Mutants of a minibinder designed against a Paenibacillus STAS/SEC14 domain-containing protein

Target sequence: MVYYESPQVEISWNEAQQIIELTWKAFAQDAQFRTAMDKVVELAGKMNGSKVLYDNRKMSVISQEDQAWVSQNWVKRASDIQYCAVVEPEKVVAKSSLNRIVGTIDEFPYELKSFQLREDAVNWLTEMRHKVR

Starting binder sequence: LREEMKEFKELMEPYLSEDDKDRLEYYFEFMLDLMESASEEEKESIIDTFLEVAEYYVEKVIEKLQ

Co-folded model of the target and the binder:
């Protein structure tokens, strides 16, 4: 079920596997980027979802301001999320942007793992167990 | 790539806020740093990113003028 779509991103609920799927399609900045990330949190709350797949293959560079916003604001609001699988970006600028975000977060509230292949990311998420808190 | 980035900044300067100009500068320095150690394939990817960012700001300016 497609939950949110723009020229830059698609966010879907995978009912069968209970996975929030975000697919980046193009460069996004400010509202384009932040609305998408907020939609992930919204969907997690609505569906009681704890697993997120970030398909970053077509992801582009992330602004310094958006990187800071993720680490300082968004992560604190993502308390329902327990596991994130990241399909590695094809673009070197995107890899560098993600490394900077990860490097600025001292303690992740969830498990995060990177994969070359989308199917491996999905398989990992299906093996994870929702933790009762 | 540095020359193209400089030409783009000059072209857009009359139309961008100070904040947007600062953000462009950051993007360009970030991409130029990556270019110094990039493979040929990585260089092409960085150039594609420059074009994506440039297109975003062109579209932003066009929307303001309408």
């Amino acid at each position: 079920m497609v939950y949110y779509e723009s020229p830059q991103v698609e966010i879907s609920w995978n009912e069968a596997q209970q996975i929030i799927e975000l697919t980046w399609k193009a460069f996004a900045q400010d509202a384009q980027f932040r609305t998408a990330m907020d939609k992930v949190v919204e969907l997690a709350g609505k569906m009681n979802g704890s697993k997120v797949l970030y398909d970053n293959r077509k992801m582009s560079v992330i602004s310094q301001e958006d990187q800071a916003w993720v680490s300082q604001n968004w992560v604190k609001r993502a308390s329902d999320i327990q596991y994130c699988a990241v399909v590695e970006p094809e673009k070197v600028v995107a890899k560098s942007s993600l490394n900077r975000i990860v490097g600025t977060i001292d303690e992740f509230p969830y498990e995060l793992k990177s994969f070359q292949l989308r199917e491996d990311a999905v398989n990992w998420l299906t093996e994870m167990r929702h933790k009762v808190r | 790539l540095r020359e193209e980035m400089k030409e783009f900044k000059e072209l857009m300067e009359p139309y961008l806020s100070e904040d947007d100009k600062d953000r462009l500068e950051y993007y360009f320095e970030f991409m130029l740093d990556l270019m110094e150690s990039a493979s040929e394939e990585e260089k092409e990817s960085i150039i594609d990113t420059f074009l994506e960012v440039a297109e975003y700001y062109v579209e932003k300016v066009i929307e303001k003028l309408q």

All structures and effects on binding described here are estimates from structure prediction, and none has been measured.

1. The Y57K mutant ranks lower than the starting design, which remains the parent sequence. Tyr57, on the binder's third helix, hydrogen bonds to Gln29 in a target loop. With lysine there, the complex cannot be modelled reliably, so its contacts offer no explanation. A flexible, charged chain may be a poor substitute for a ring that holds a hydroxyl in place.

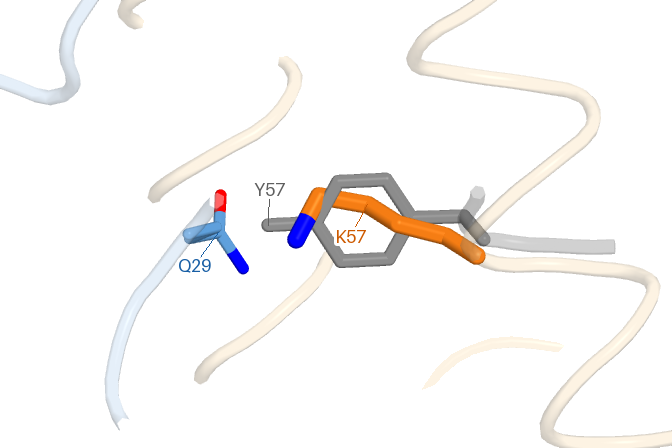
Y57K is shown near target Gln29, with the old side chain in gray, the new one in orange and target residues in blue. Dashes in these pictures mark polar contacts in a single prediction; the text goes by what most predictions agree on, which may be fewer bonds.

2. Y26T ranks higher and becomes the parent sequence. Tyr26, on the binder's second helix, lies against target Gln64 and hydrogen bonds to target Arg100, whereas threonine keeps only the Gln64 contact. Elsewhere, binder Met31 and Ile46 now reach target Val93, and binder Ser45 hydrogen bonds to the backbone of target Val92. Better seating around these valines may outweigh the lost bond.

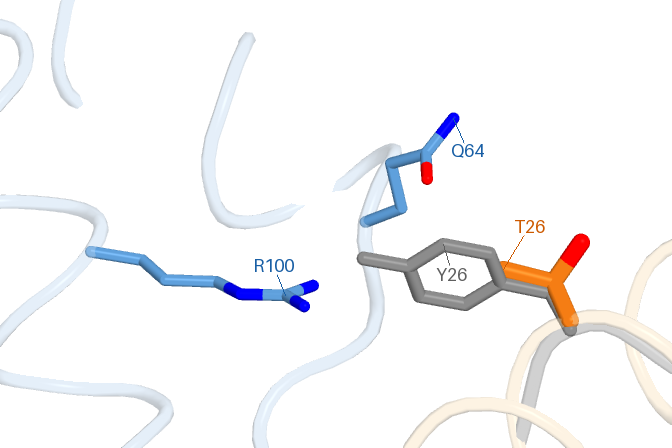
Y26T is shown with target Gln64 and Arg100.

3. With R23D, the design ranks lower than the parent sequence. Arg23, on the binder's second helix, forms salt bridges with target Asp30 and Glu65 and also rests against target Gln29. Aspartate gives up these interactions and places a negative charge near Glu65, probably turning attraction into repulsion.

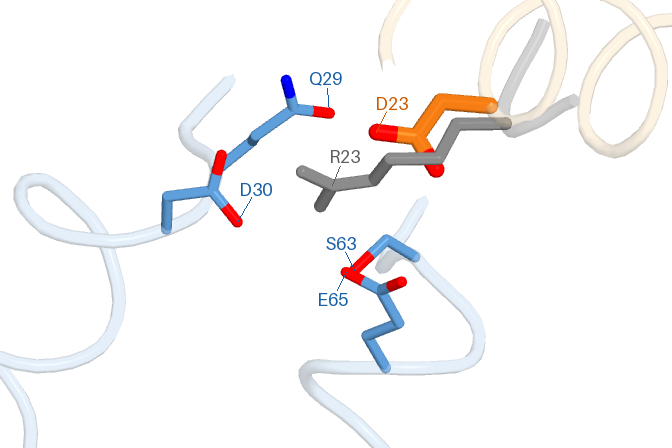
R23D is shown with target Gln29, Asp30, Ser63 and Glu65.

4. Y57L also ranks lower. Leucine cannot make the tyrosine's hydrogen bond to target Gln29 and finds no lasting contact of its own, while binder Met31 and Ile46 lose touch with target Val93. Since neither lysine nor leucine substitutes well, the position seems to need the tyrosine's particular reach and polar tip.

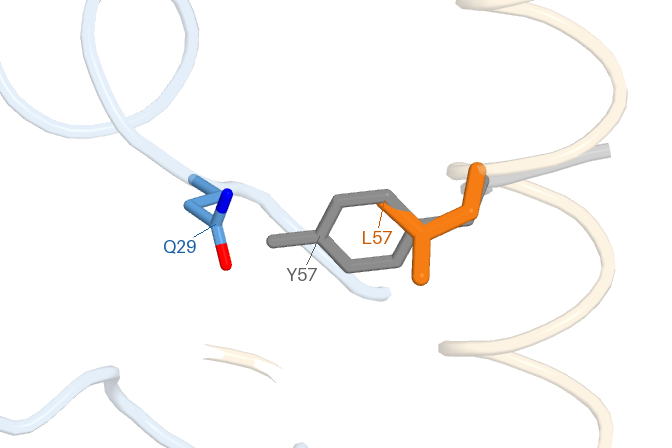
Y57L is shown beside target Gln29.

5. The Y56V mutant ranks higher and is carried forward with Y26T. On the binder's third helix, Tyr56 touches target Phe27 and Gln29, but valine touches only Phe27. Binder Arg23 now hydrogen bonds to Gln29, although it and binder Tyr27 lose their packing against that residue. Binder Glu52 gains a hydrogen bond to the backbone of target Phe27. The smaller side chain may let its neighbours fit this loop better while retaining a nonpolar contact.

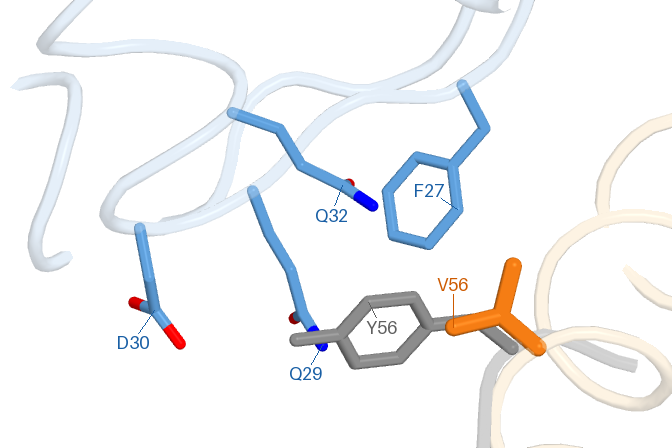
Y56V is shown with target Phe27, Gln29, Asp30 and Gln32.

6. L34P+S45A ranks lower than the parent sequence. Leu34, on the binder's second helix, sits against target Val93 and Ser96, whereas proline meets target Val92 instead. On the third helix, alanine lacks the hydroxyl through which Ser45 bonds to the Val92 backbone. Binder Phe30 leaves Val93 and Ser96 and picks up target Gln64, and binder Met31 also loses Val93. Proline may distort the helix, but the effects of the two mutations cannot be separated.

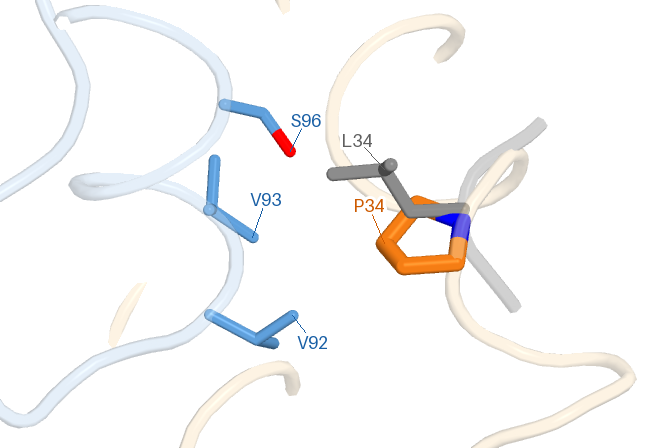
L34P is shown with target Val92, Val93 and Ser96.

7. Y27M yields a design that ranks lower. Like the tyrosine it replaces on the binder's second helix, methionine contacts target Phe27, Val61 and Ser63, but it makes no hydrogen bond to target Gln29. Binder Arg23 moves against target Asp30, losing its own bond to Gln29 and its salt bridge with target Glu65. Nonpolar bulk alone appears insufficient, perhaps because the hydroxyl helps organize the nearby polar groups.

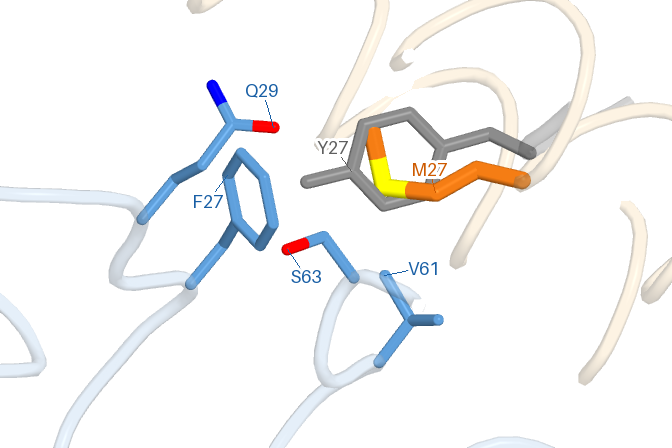
Y27M is shown with target Phe27, Gln29, Val61 and Ser63.

8. The double mutant E52R+Y57F ranks far lower, and its placement on the target is uncertain. In the parent sequence, Glu52 on the third helix forms a salt bridge with target Lys91 and hydrogen bonds to target Ser60 and the Phe27 backbone. Arginine would bring a like charge toward Lys91, while phenylalanine lacks the hydroxyl that binder Tyr57 offers target Gln29. Either change could contribute.

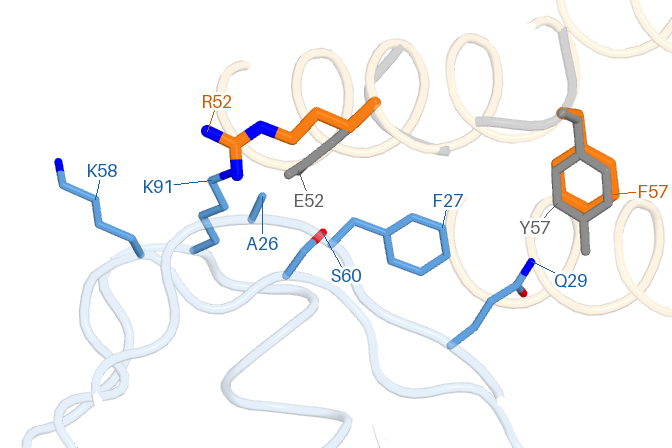
E52R+Y57F is laid onto the pose of the parent sequence, with target Phe27, Gln29, Ser60 and Lys91 among the residues drawn.

9. R23A ranks lower. Alanine is too short to maintain contact with the target, so the arginine's salt bridges to target Asp30 and Glu65 and its hydrogen bond to target Gln29 disappear. Because alanine adds no negative charge, the result suggests that arginine is useful in itself and that repulsion is only part of the cost of R23D.

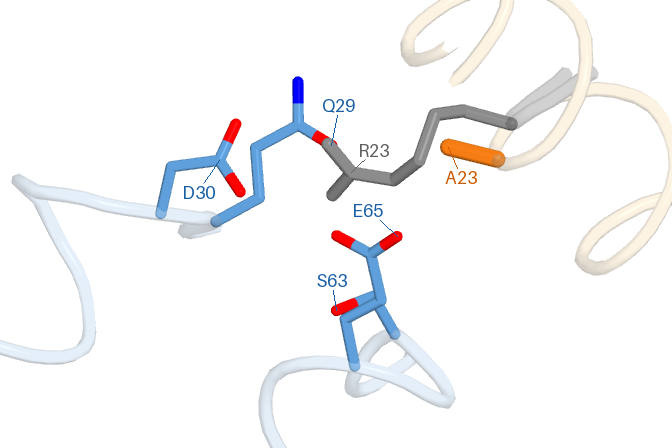
R23A is shown with target Gln29, Asp30, Ser63 and Glu65.

10. M31L leaves the ranking about the same, and the parent sequence keeps methionine. Met31, on the second helix, rests against target Val93, which leucine only grazes. Binder Ile46 also loses Val93, and binder Ser45 and Glu52 lose their hydrogen bonds to the target backbone. These interactions therefore seem dispensable, which argues against attributing the earlier gains to them alone.

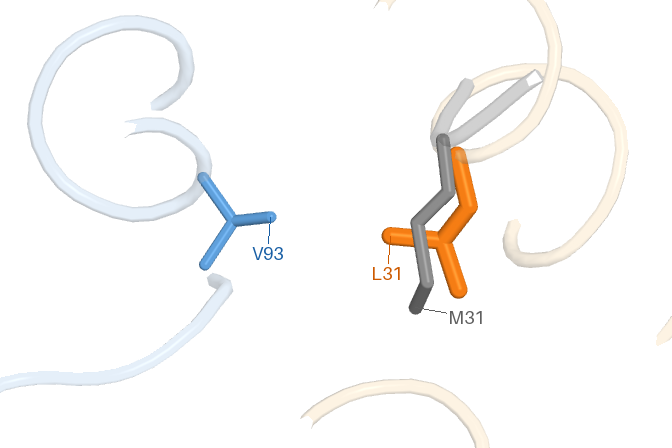
M31L is shown beside target Val93.

11. With E42M, the binder ranks lower. Glu42, on the third helix, lies against target Val92. Methionine does the same, and binder Ser45 adds a contact with that valine, so the contacts do not explain the decline. A nonpolar neighbour is evidently no guarantee that a more hydrophobic side chain will help.

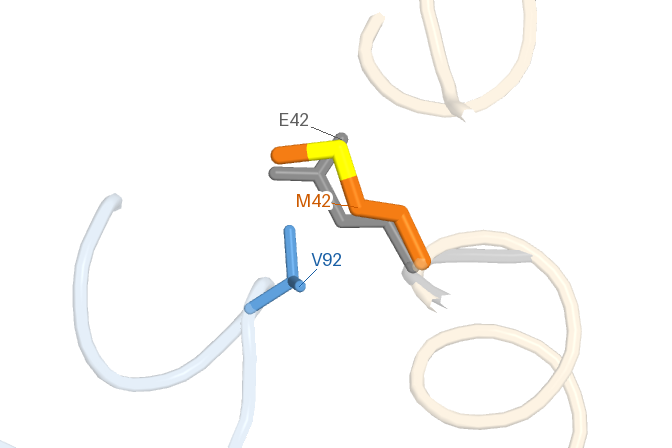
E42M is shown beside target Val92.

12. The T49S mutant ranks roughly level with the parent sequence and is not retained. Thr49, on the binder's third helix, touches target Val61 and Val93. Serine, lacking the methyl group, keeps only Val93, and binder Met31 and Ile46 lose their contacts with that residue. This small amount of packing appears to matter little.

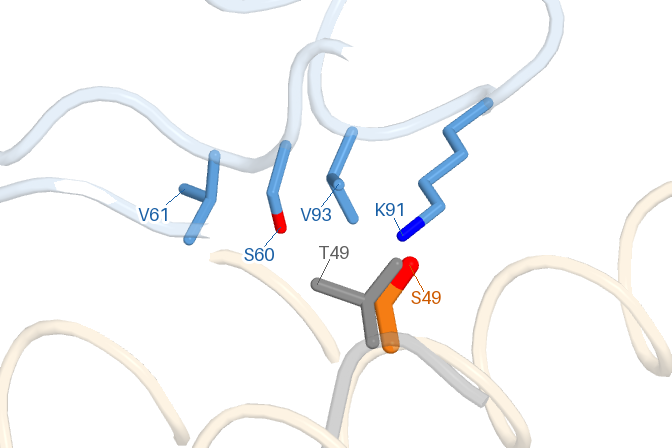
T49S is shown with target Ser60, Val61, Lys91 and Val93.

13. E52M ranks far lower. Methionine preserves the glutamate's packing against target Phe27, but loses the salt bridge with target Lys91 and the hydrogen bonds to target Ser60 and the Phe27 backbone. The two side chains are similar in length, so the carboxylate is probably what makes binder Glu52 valuable.

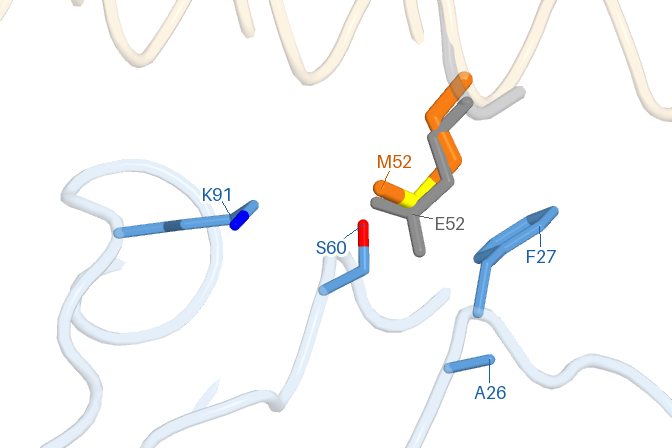
E52M is shown with target Ala26, Phe27, Ser60 and Lys91.

14. For L34R+I46L, the design ranks far lower and no dependable binding arrangement is predicted. In the parent sequence, Leu34 meets target Val93 and Ser96, while Ile46 on the third helix meets target Val92 and Val93. Arginine would bring charge to this largely nonpolar patch, and leucine would alter the shape presented to it. This mutant cannot show how much each matters.

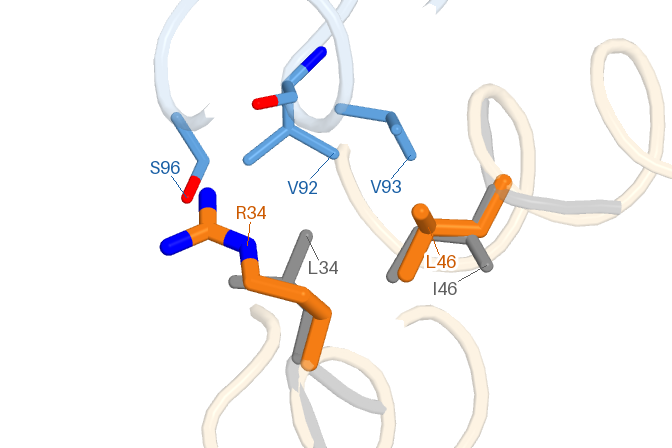
L34R+I46L is laid onto the pose of the parent sequence, with target Val92, Val93 and Ser96.

15. L34K on its own ranks far lower, again without a reliably modelled complex. The likely difficulty is placing a charged group where binder Leu34 covers target Val93 and Ser96. A basic residue here is thus enough for a large drop, which makes arginine a plausible cause in the preceding mutant without establishing that I46L is harmless.

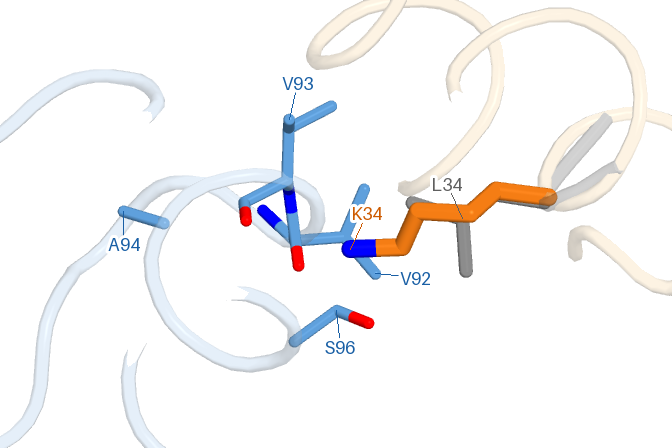
L34K is laid onto the pose of the parent sequence, with target Val92, Val93, Ala94 and Ser96.

16. The K60Q mutant ranks lower. Lys60, on the binder's third helix, has no persistent contact with the target, and glutamine merely brushes target Gln29. The contacts leave the result unexplained, although lysine could help through longer-range electrostatics or by stabilizing its own helix.

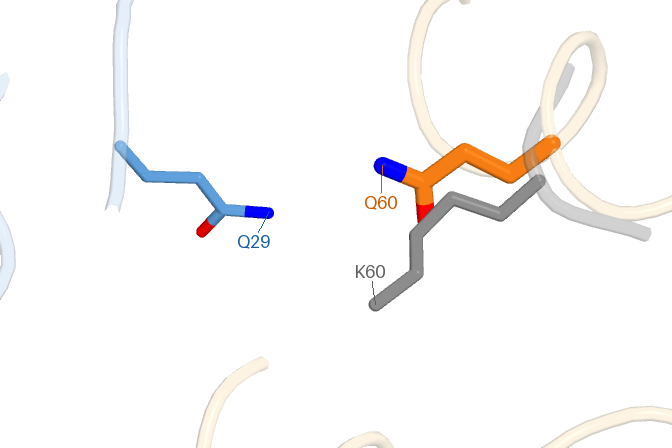
K60Q is shown near target Gln29.

17. E52Y, too, ranks far lower than the parent sequence. Tyrosine lies against target Phe27 but reproduces neither the glutamate's hydrogen bonds nor its salt bridge with target Lys91. Binder Arg23 also loses its hydrogen bond to target Gln29. As with methionine, contact with the target's aromatic ring does not appear to compensate for the missing negative charge.

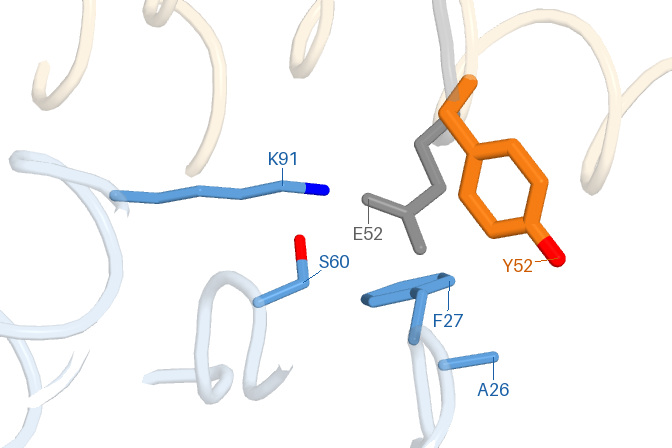
E52Y is shown with target Ala26, Phe27, Ser60 and Lys91.

18. T26W+M35D ranks higher and replaces the parent sequence. Both mutations lie on the binder's second helix. Tryptophan keeps the threonine's contact with target Gln64 and extends to target Ser63, while neither methionine nor aspartate at position 35 engages the target steadily. Binder Arg23 loses its packing against target Glu65 but keeps the salt bridge, and binder Glu52 loses its bond to the target backbone. The broader tryptophan surface may explain the gain, but an indirect effect of aspartate cannot be excluded.

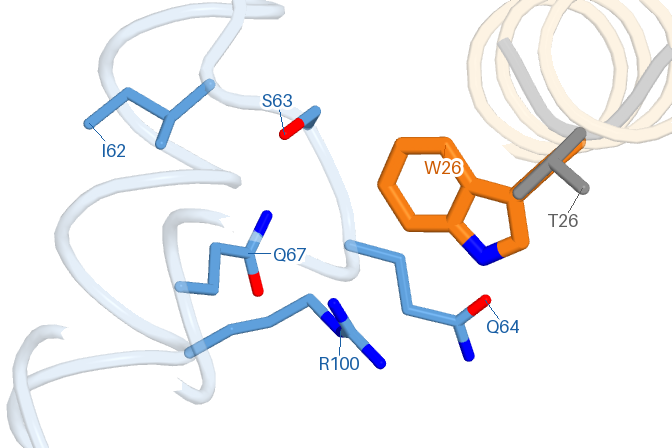
T26W is shown with target Ile62, Ser63, Gln64, Gln67 and Arg100.

This last mutant is the best design overall. It carries Y26W+M35D+Y56V relative to the starting design, ranks far higher than that design, and has a confidently predicted interface.

Final binder sequence: LREEMKEFKELMEPYLSEDDKDRLEWYFEFMLDLDESASEEEKESIIDTFLEVAEVYVEKVIEKLQ

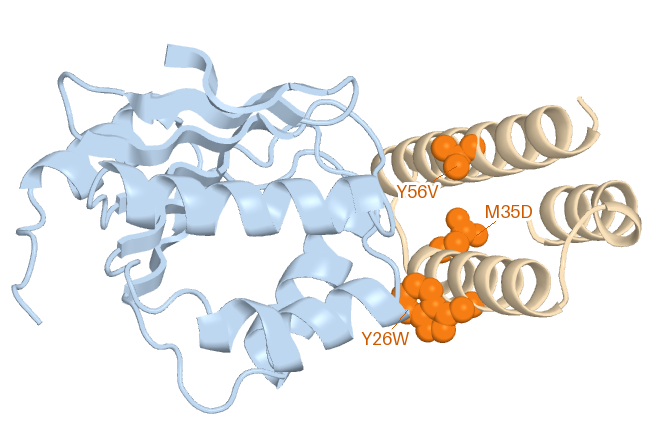
The final complex is shown with the target in pale blue, the binder in pale orange and the side chains that differ from the start as orange spheres.

Against this target, the predictions favor a binder whose second and third helices combine nonpolar packing with well-placed charges. The strongest preferences are for glutamate at binder position 52, facing target Lys91 and Ser60, and leucine at position 34, against target Val93 and Ser96. Arginine is favored at binder position 23, opposite target Asp30 and Glu65, as are tyrosines at 27 and 57 that hydrogen bond to target Gln29. Binder Phe30, Ile46 and Val53 supply further nonpolar contact, though none is varied alone.

At binder position 56, valine is preferred to tyrosine beside target Phe27. Position 26 follows no simple size rule, since threonine outranks tyrosine and tryptophan does better still when paired with Asp35. Positions 31 and 49 tolerate the conservative changes tried, while Glu42 and Lys60 are best kept, for reasons the contacts do not reveal. Above all, the predictions argue against a basic residue at position 34 and against removing the acid at 52, followed by loss of the positive charge at 23 or of either tyrosine facing target Gln29.